A glutamate lay on one strand of the site, a charged side chain amid largely hydrophobic neighbours. It belonged to the target, an SRPBCC family protein from a Gammaproteobacteria bacterium, and the binder set against it was a nanobody. All structures and outcomes described here were computed from models of the interface, not measured.

Target sequence: MQSIRLEQELACPASAVWEIVSDVCRSDWVPMVDAIALDGDVRSFEMAGVGSIQERILEVDHDALRLRYSAISTPANIEHHLATICIVPDGDSCVLQWTTEIAPDQYADTVRGGMQLSIAELRKVLEP

Starting nanobody, numbered sequentially along the chain: QVQLAETGGGLVQPGGARTLSCAASESVSRFSSMGWYRQAPGKPRELVAEINFDGSTKYGDSLKGRFTISRDNAANTVNLQMNNLAPEDTALYYCNANLGAYGVVVDYWGQGTQVTVSS

This is the structural model for those sequences.
């Protein structure tokens, strides 16, 4: 099992970032995904080239600005996946903290890459 | 579907220089990495250069610092500057892009552009 942690300073208020992150069906910042469907606590989507993904939303804490979720159905044989996004306010700016636990270890690079690309897309959505 | 288009190939004299460009149907900043591979007749495809999302680069062993990869977000291209070209650099040059997610690596390939170094 690997634990991947990324931090990104964002030049916008934490509330602006959290509005996007907490909307768990919002796909405009998710690479290669056009639409996300939610049924109960499970979101489902097709990721171009990768296949069908289902994730369970474990926590949306609007006070802590924390989202937790886990992949539960994936094309690759993932043994463990647990992701946490926290938005930490810093005046008129904020820090996005993203941690993902992944097993087997050989999948860590694909997960880190996906997280980095998602941060880049999020920044584009936030940019004037 | 992601499409990659290479330009800049052609005939060049030994010692010459050439820039190859790869345009993508998606923003070039959306991929985990983009790069260039080449294949000479009768040889396996080999890495020429790769640029990662974070801007870090990696080069094939045989290139000895003659080639430089860069990403131009404004032009939406990934470019390969080739200097001091020699006949052994004659090959079909392919643009590659990949996206990694959920344990899956998705590779996209262009059709290739021919670079021929005359003797």
């Amino acid at each position: 099992m690997q634990s991947i942690r990324l931090e990104q300073e964002l030049a916008c208020p934490a509330s602006a970032v959290w509005e996007i992150v907490s909307d768990v069906c919002r796909s405009d910042w998710v690479p290669m995904v056009d639409a996300i469907a939610l049924d109960g606590d499970v979101r489902s989507f097709e990721m171009a080239g990768v296949g069908s993904i289902q994730e369970r939303i474990l926590e949306v804490d609007h006070d802590a600005l924390r989202l937790r979720y886990s992949a539960i159905s994936t094309p690759a044989n993932i043994e463990h996946h647990l992701a946490t996004i926290c938005i930490v306010p810093d005046g008129d700016s904020c820090v996005l903290q993203w941690t993902t636990e992944i097993a087997p270890d050989q999948y860590a690079d694909t997960v880190r890459g996906g997280m980095q690309l998602s941060i880049a897309e999020l920044r584009k959505v936030l940019e004037p | 579907q992601v499409q990659l288009a290479e330009t800049g190939g052609g005939l060049v004299q030994p010692g010459g220089a050439r820039t190859l460009s790869c345009a993508a149907s998606e923003s070039v900043s959306r991929f985990s990495s983009m790069g260039w591979y080449r294949q000479a007749p009768g040889k396996p495809r080999e890495l020429v250069a790769e640029i990662n999302f974070d801007g870090s680069t990696k080069y094939g062993d045989s290139l000895k610092g003659r080639f430089t990869i860069s990403r131009d977000n404004a032009a939406n291209t990934v470019n390969l500057q080739m200097n001091n070209l020699a006949p052994e650099d004659t090959a079909l040059y392919y643009c590659n892009a990949n996206l990694g997610a959920y344990g899956v690596v998705v590779d996209y390939w262009g059709q290739g552009t021919q670079v021929t170094v005359s003797s």

In the starting model, the binder's Y102, in CDR3, hydrogen-bonded to that glutamate, E55, and packed against the target's M47, I53, A71, T74 and I78. Elsewhere in CDR3, L99 met the target's M32 and L117, while V104 and V106 rested on its V50. CDR1 reached the helical target residues E121 and K124, and F53 of CDR2 lay against Q116, L117 and A120. Each design introduced substitutions into the best nanobody so far, the parent sequence, and was compared with it.

## Design 1: positions 32 and 104

S32->R/V104->T scored below the parent sequence and gave no reliable pose. In CDR1, S32 had only grazed the target's G113 and L117, whereas V104 had packed on its V50. Arginine may have been too bulky, or threonine too polar for a hydrophobic partner; the pair did not distinguish these explanations.

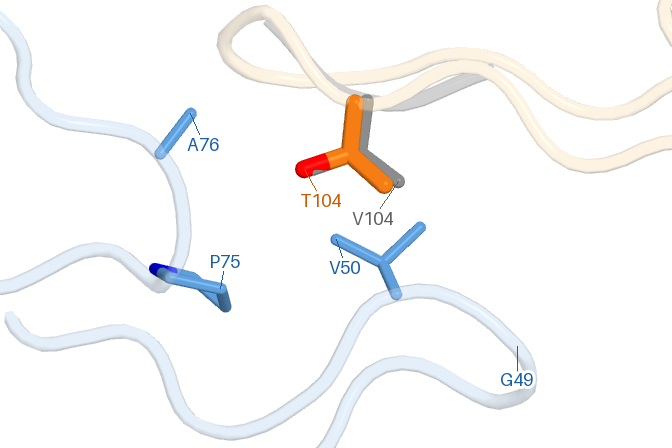
V104->T near the target's G49, V50, P75 and A76, with the old side chain in gray, the new in orange and target residues in blue. In every panel, a dashed line is a polar contact in that particular model; only those that persist from model to model count as bonds in the text.

## Design 2: position 102

Y102->L scored about level with the parent sequence, which was retained. The pose shifted: leucine, unable to hydrogen-bond to E55, packed instead on the target's V30, R43, F45 and Y69. CDR1 gained contacts with the target's M32, G113 and G114 but lost others with E121 and K124, and the binder's G103 lost its backbone hydrogen bond to T110. One arrangement had apparently been traded for a comparable one.

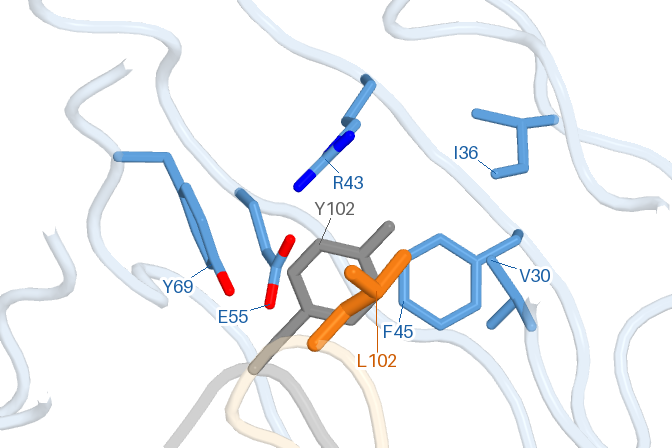
Y102->L, with the old binder laid onto the new pose, among the target's V30, R43, F45, E55 and Y69.

## Design 3: positions 103 and 105

With G103->H/V105->H, the design fell far below the parent sequence, and its placement became uncertain. G103 had made a backbone hydrogen bond to the target's T110, which V105 only brushed. Two imidazole rings may have crowded the loop's close approach to this helix.

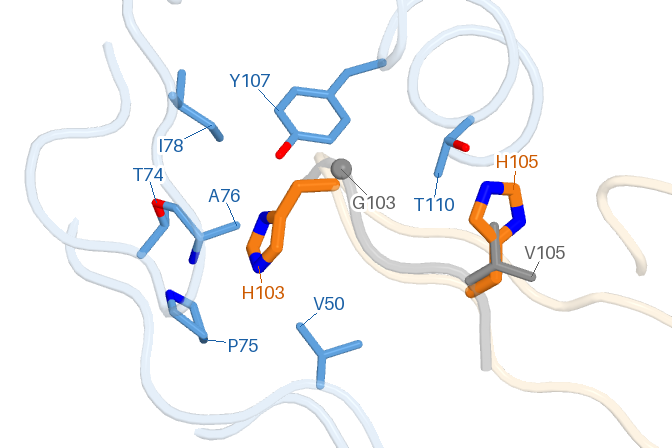
G103->H/V105->H near the target's A76, I78, Y107 and T110.

## Design 4: positions 31 and 108

F31->W/Y108->L scored below the parent sequence, without a dependable pose. Both original residues had been peripheral, F31 beside the target's L117 and Y108 beside its M32, A48 and G49. Such faint contacts did not explain the decline.

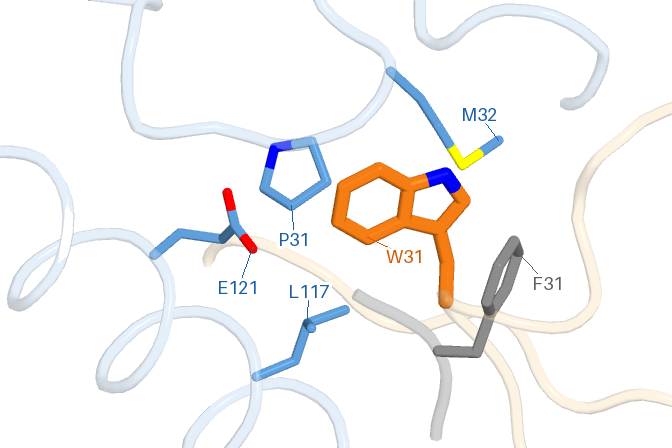
F31->W near the target's P31, M32, L117 and E121.

## Design 5: positions 101 and 108

The pair A101->L/Y108->F also came in below the parent sequence, and could not be placed with confidence. A101 had packed on the target's M47, while Y108 had made only glancing contact. Leucine's shape may have fitted poorly beside the methionine, although the loss of the tyrosine hydroxyl could also have mattered.

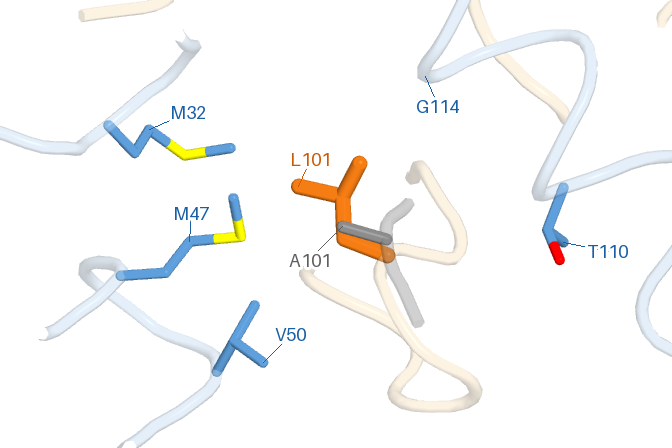
A101->L near the target's M32, M47, V50, T110 and G114.

## Design 6: position 31

On its own, F31->Y scored below the parent sequence and left the pose unresolved. Phenylalanine had scarcely reached the target's L117, so no substantial contact accounted for the result. Tyrosine, like the earlier tryptophan, was larger and more polar, and either property might have disturbed CDR1.

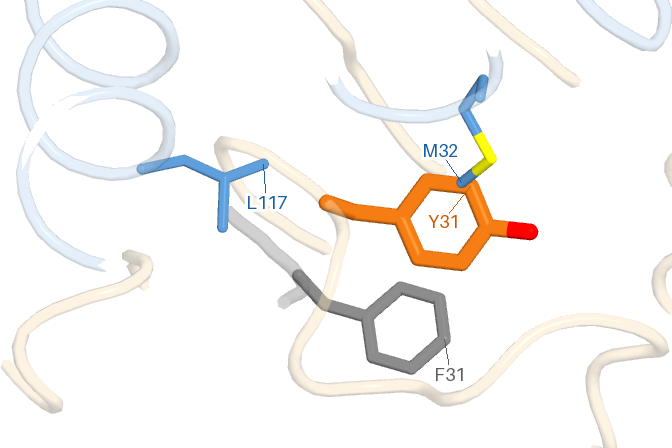
F31->Y beside the target's M32 and L117.

## Design 7: positions 100 and 104

G100->R/V104->I scored above the parent sequence and replaced it. Where glycine had skimmed the target's helix, R100 packed on T110 and formed a backbone-to-backbone hydrogen bond with G114. I104 kept valine's contact with the target's V50 and extended to A76. The binder's F31 also gained packing on M32 and Y102 on F45, while packing of R30 on E121, Y102 on T74 and V106 on V50 was lost. Both longer side chains plausibly filled spare room, but neither could be credited alone.

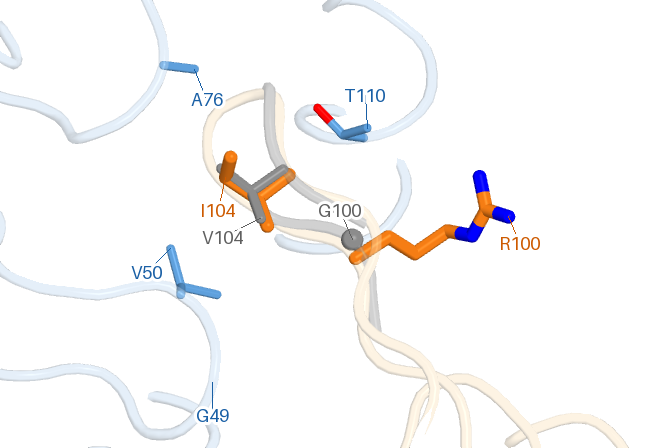
G100->R/V104->I with the target's G49, V50, A76 and T110.

## Design 8: positions 32 and 103

S32->I/G103->E dropped far below the new parent sequence, and no convincing pose emerged. S32 had lain at the edge of the target's L117, and G103 had bonded to T110 through its backbone. Glutamate may have pushed a charge into a tight, largely apolar space, though isoleucine could have shared the blame.

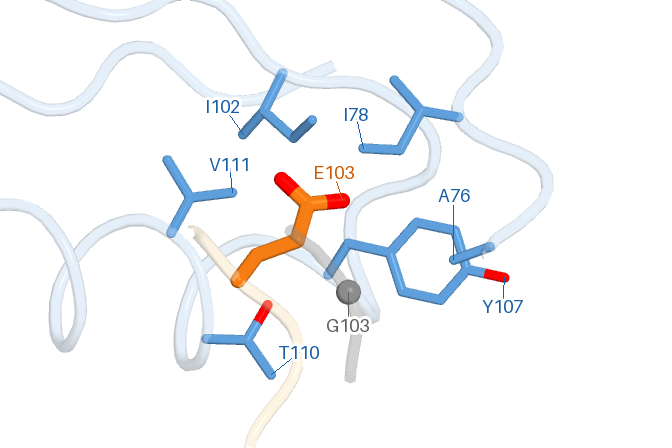
G103->E, laid onto the earlier design's pose, near the target's A76, I78, Y107, T110 and V111.

## Design 9: position 101

The single substitution A101->T scored far below the parent sequence, with no trustworthy placement on the target. Alanine had packed against the target's M47. Threonine branches immediately beside the backbone, which may have strained the loop or crowded that contact.

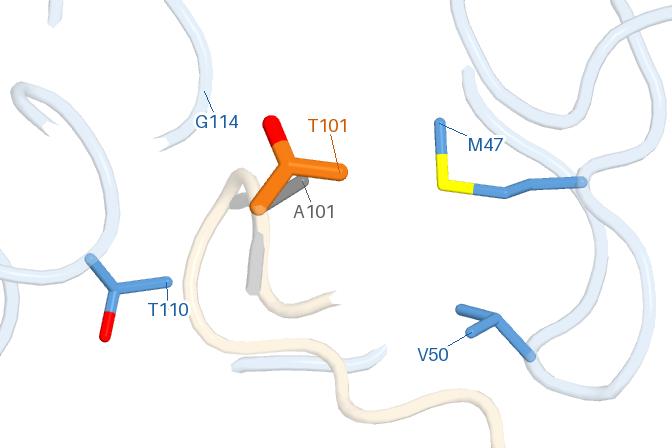
A101->T near the target's M47, V50, T110 and G114.

## Design 10: position 29

S29->G left the score essentially unchanged and was not carried forward. Serine had hydrogen-bonded to the target's K124, whereas glycine only brushed K124 and E121. The bonding evidently added little, perhaps because water competes effectively for an exposed, flexible lysine.

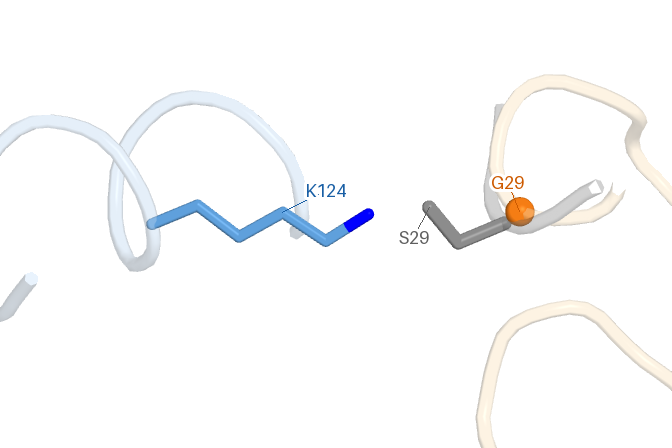
S29->G beside the target's K124.

## Design 11: position 30

R30->H scored above the parent sequence and was adopted. Arginine had formed a salt bridge with the target's E121 in the starting model, but by now made only faint contacts. Histidine packed on the target's P31, M32 and E121, and hydrogen-bonded to E121 and the M32 backbone. Its compact, polar ring seemed well suited to this junction of loop and helix. The binder's S29 also gained a bond to E121 and L99 reached G49 and V50, although F53, Y102 and V106 each shed some packing.

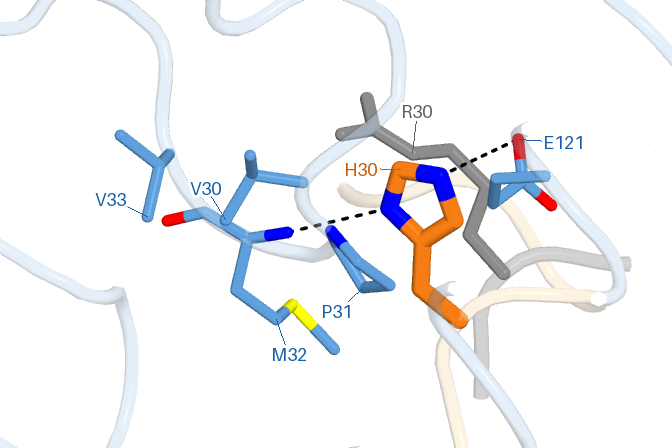
R30->H among the target's V30, P31, M32, V33 and E121.

## Design 12: positions 100 and 104

R100->Y/I104->Y landed far below the parent sequence and yielded no credible pose. R100 had packed on the target's T110, and I104 on its V50 and A76. Broad, rigid rings may not have fitted where aliphatic chains had lain, but either substitution could have been responsible.

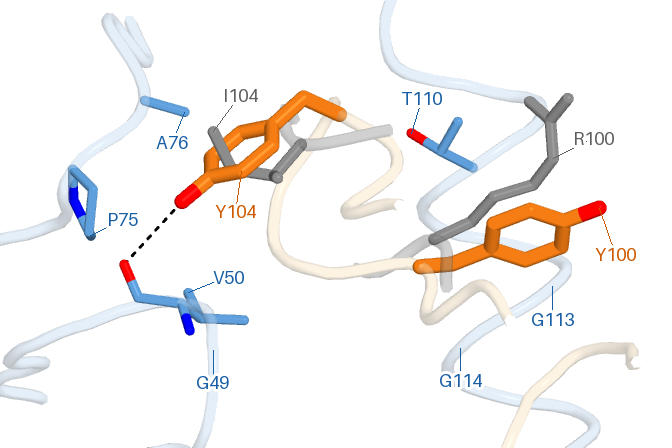
R100->Y/I104->Y near the target's V50, A76, T110, G113 and G114.

## Design 13: position 103

G103->V scored far below the parent sequence. Valine packed on the target's I78, I102 and Y107, but the backbone hydrogen bond to T110 disappeared. The binder's F53, R100 and A101 gained some packing, while S29 lost its bonds to the target's E121 and K124, and H30 left P31. Together with the histidine and glutamate designs, this suggested that a side chain here disrupted the fit of the loop, even when it found hydrophobic partners.

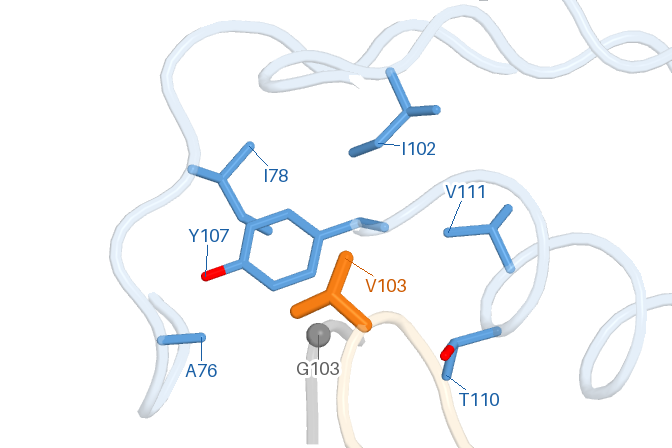
G103->V among the target's I78, I102, Y107 and T110.

## Design 14: position 32

S32->K put the design far below the parent sequence, with its pose in doubt. Serine's marginal contact with the target's L117 offered little explanation. Since the designs carrying arginine or isoleucine here had also declined, the position may have had room only for a small residue.

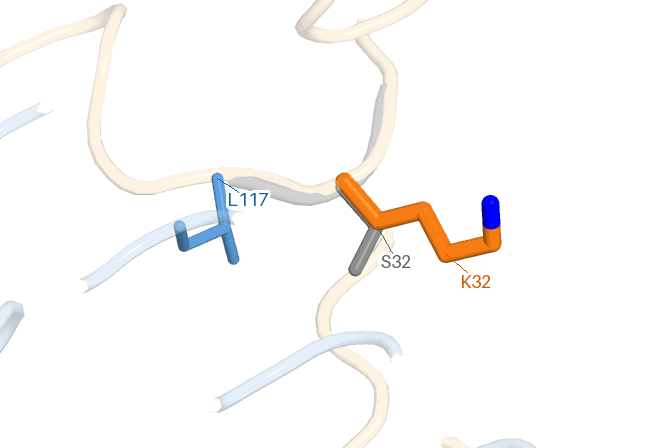
S32->K, laid onto the earlier design's pose, beside the target's L117.

## Design 15: positions 99 and 101

The score for L99->N/A101->F was far below that of the parent sequence, and the model did not settle on a pose. L99 had packed on the target's M32, G49 and V50, while A101 now only grazed M47, V50 and T110. Asparagine probably gave up hydrophobic packing, and phenylalanine may have overfilled its space; their effects could not be separated.

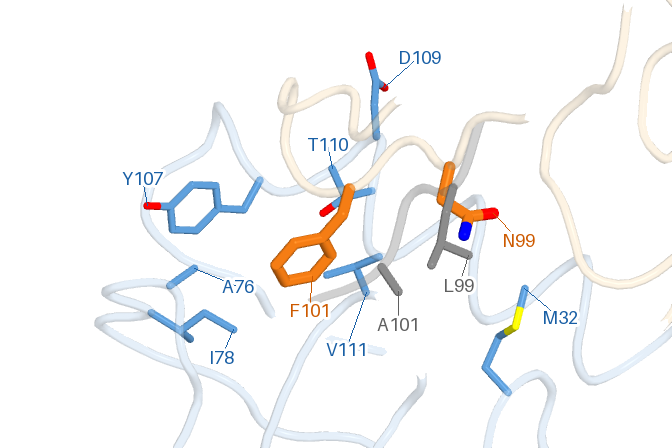
L99->N/A101->F, laid onto the earlier design's pose, near the target's M32, I78, Y107, T110 and V111.

## Design 16: positions 31 and 32

F31->S/S32->N scored far below the parent sequence. S31 lost phenylalanine's packing on the target's M32, whereas N32 packed on G113 and hydrogen-bonded to its backbone. Other CDR1 contacts also vanished: E26 with the target's M32, S29 with E121 and H30 with P31. The new bond apparently could not offset this wider loosening.

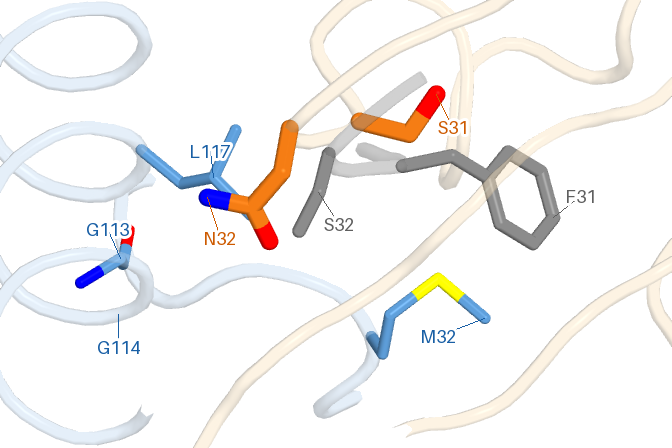
F31->S/S32->N with the target's M32, G113, G114 and L117.

## Design 17: position 99

L99->F rose above the parent sequence and took its place. Leucine had packed on the target's M32, G49 and V50; phenylalanine kept M32 and V50 and reached M47 and L117, while the binder's V106 regained G49. Methionines pack well around aromatic rings, and fuller coverage of this hydrophobic patch probably outweighed the lost hydrogen bonds from H30 and Y108 to the target's backbone.

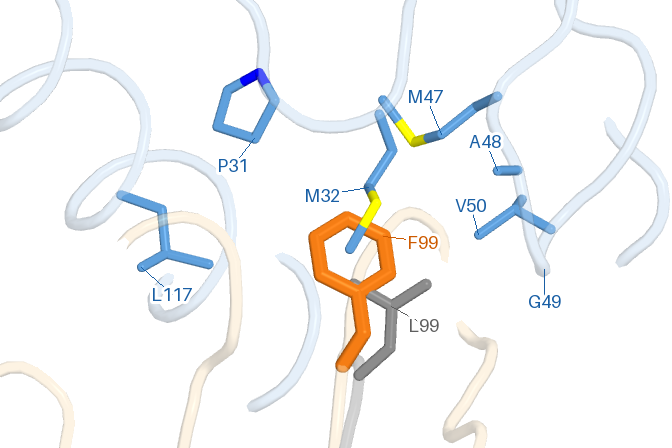
L99->F among the target's M32, M47, G49, V50 and L117.

## Design 18: positions 101 and 106

A101->N/V106->T scored above the parent sequence and was kept. N101 packed on the target's M47 and G114, where alanine had made only light contact nearby. T106 preserved valine's packing on G49 and added a hydrogen bond to its backbone, as did the binder's Y108. Y102 gained the target's V50 and lost A71. Asparagine's flat amide may have fitted where threonine, leucine and phenylalanine had seemed awkward, but the parent sequence differed and T106 might have supplied the gain.

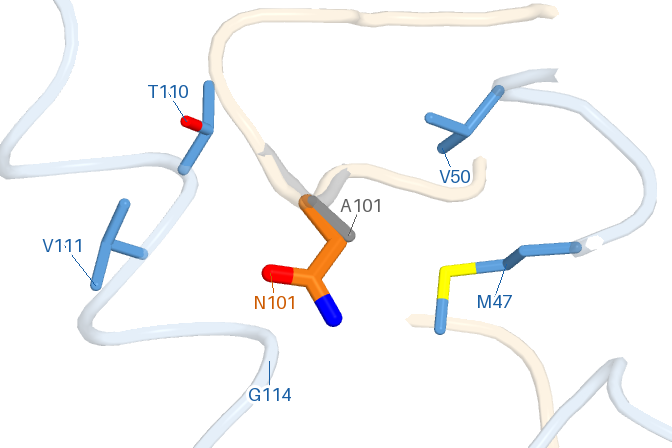
A101->N with the target's M47, V50, T110, V111 and G114.

## The resulting interface

The best design overall carried R30->H/L99->F/G100->R/A101->N/V104->I/V106->T. It scored far above the starting nanobody, and its interface was predicted with confidence.

Final sequence: QVQLAETGGGLVQPGGARTLSCAASESVSHFSSMGWYRQAPGKPRELVAEINFDGSTKYGDSLKGRFTISRDNAANTVNLQMNNLAPEDTALYYCNANFRNYGIVTDYWGQGTQVTVSS

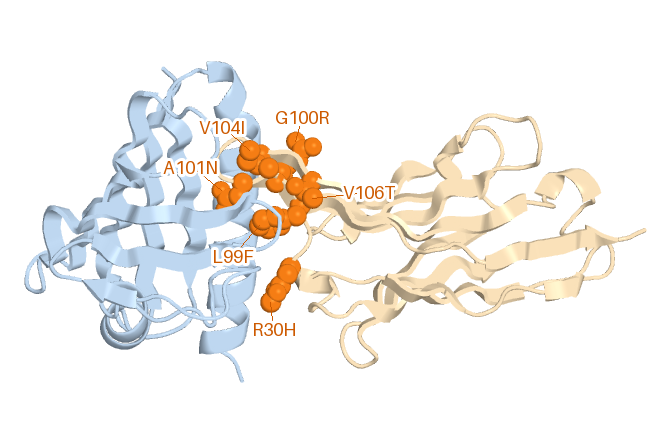
The whole final complex, with the target in pale blue, the binder in pale orange and the side chains that differ from the start as orange spheres.

The predictions favored a CDR3 that covered the target's hydrophobic patch of M32, M47, V50 and L117, with phenylalanine at binder position 99. Glycine at 103 preserved the backbone bond to the target's T110. Y102 combined hydrophobic packing with a bond to E55, although leucine scored similarly in a shifted pose. Arginine at 100 against T110, isoleucine at 104 against V50 and A76, asparagine at 101 against M47 and threonine at 106 against G49 were also favored, on the evidence of paired substitutions only. In CDR1, the models preferred histidine at 30, between the target's P31, M32 and E121, with phenylalanine retained at 31 and serine at 32; the bond from S29 to K124 appeared dispensable.

The predictions argued most directly against valine at binder position 103, threonine at 101, lysine at 32 and tyrosine at 31. Paired substitutions added caution about other side chains at 103, bulky residues at 32, a polar residue at 99, large hydrophobic residues at 101, and tyrosines at 100 and 104.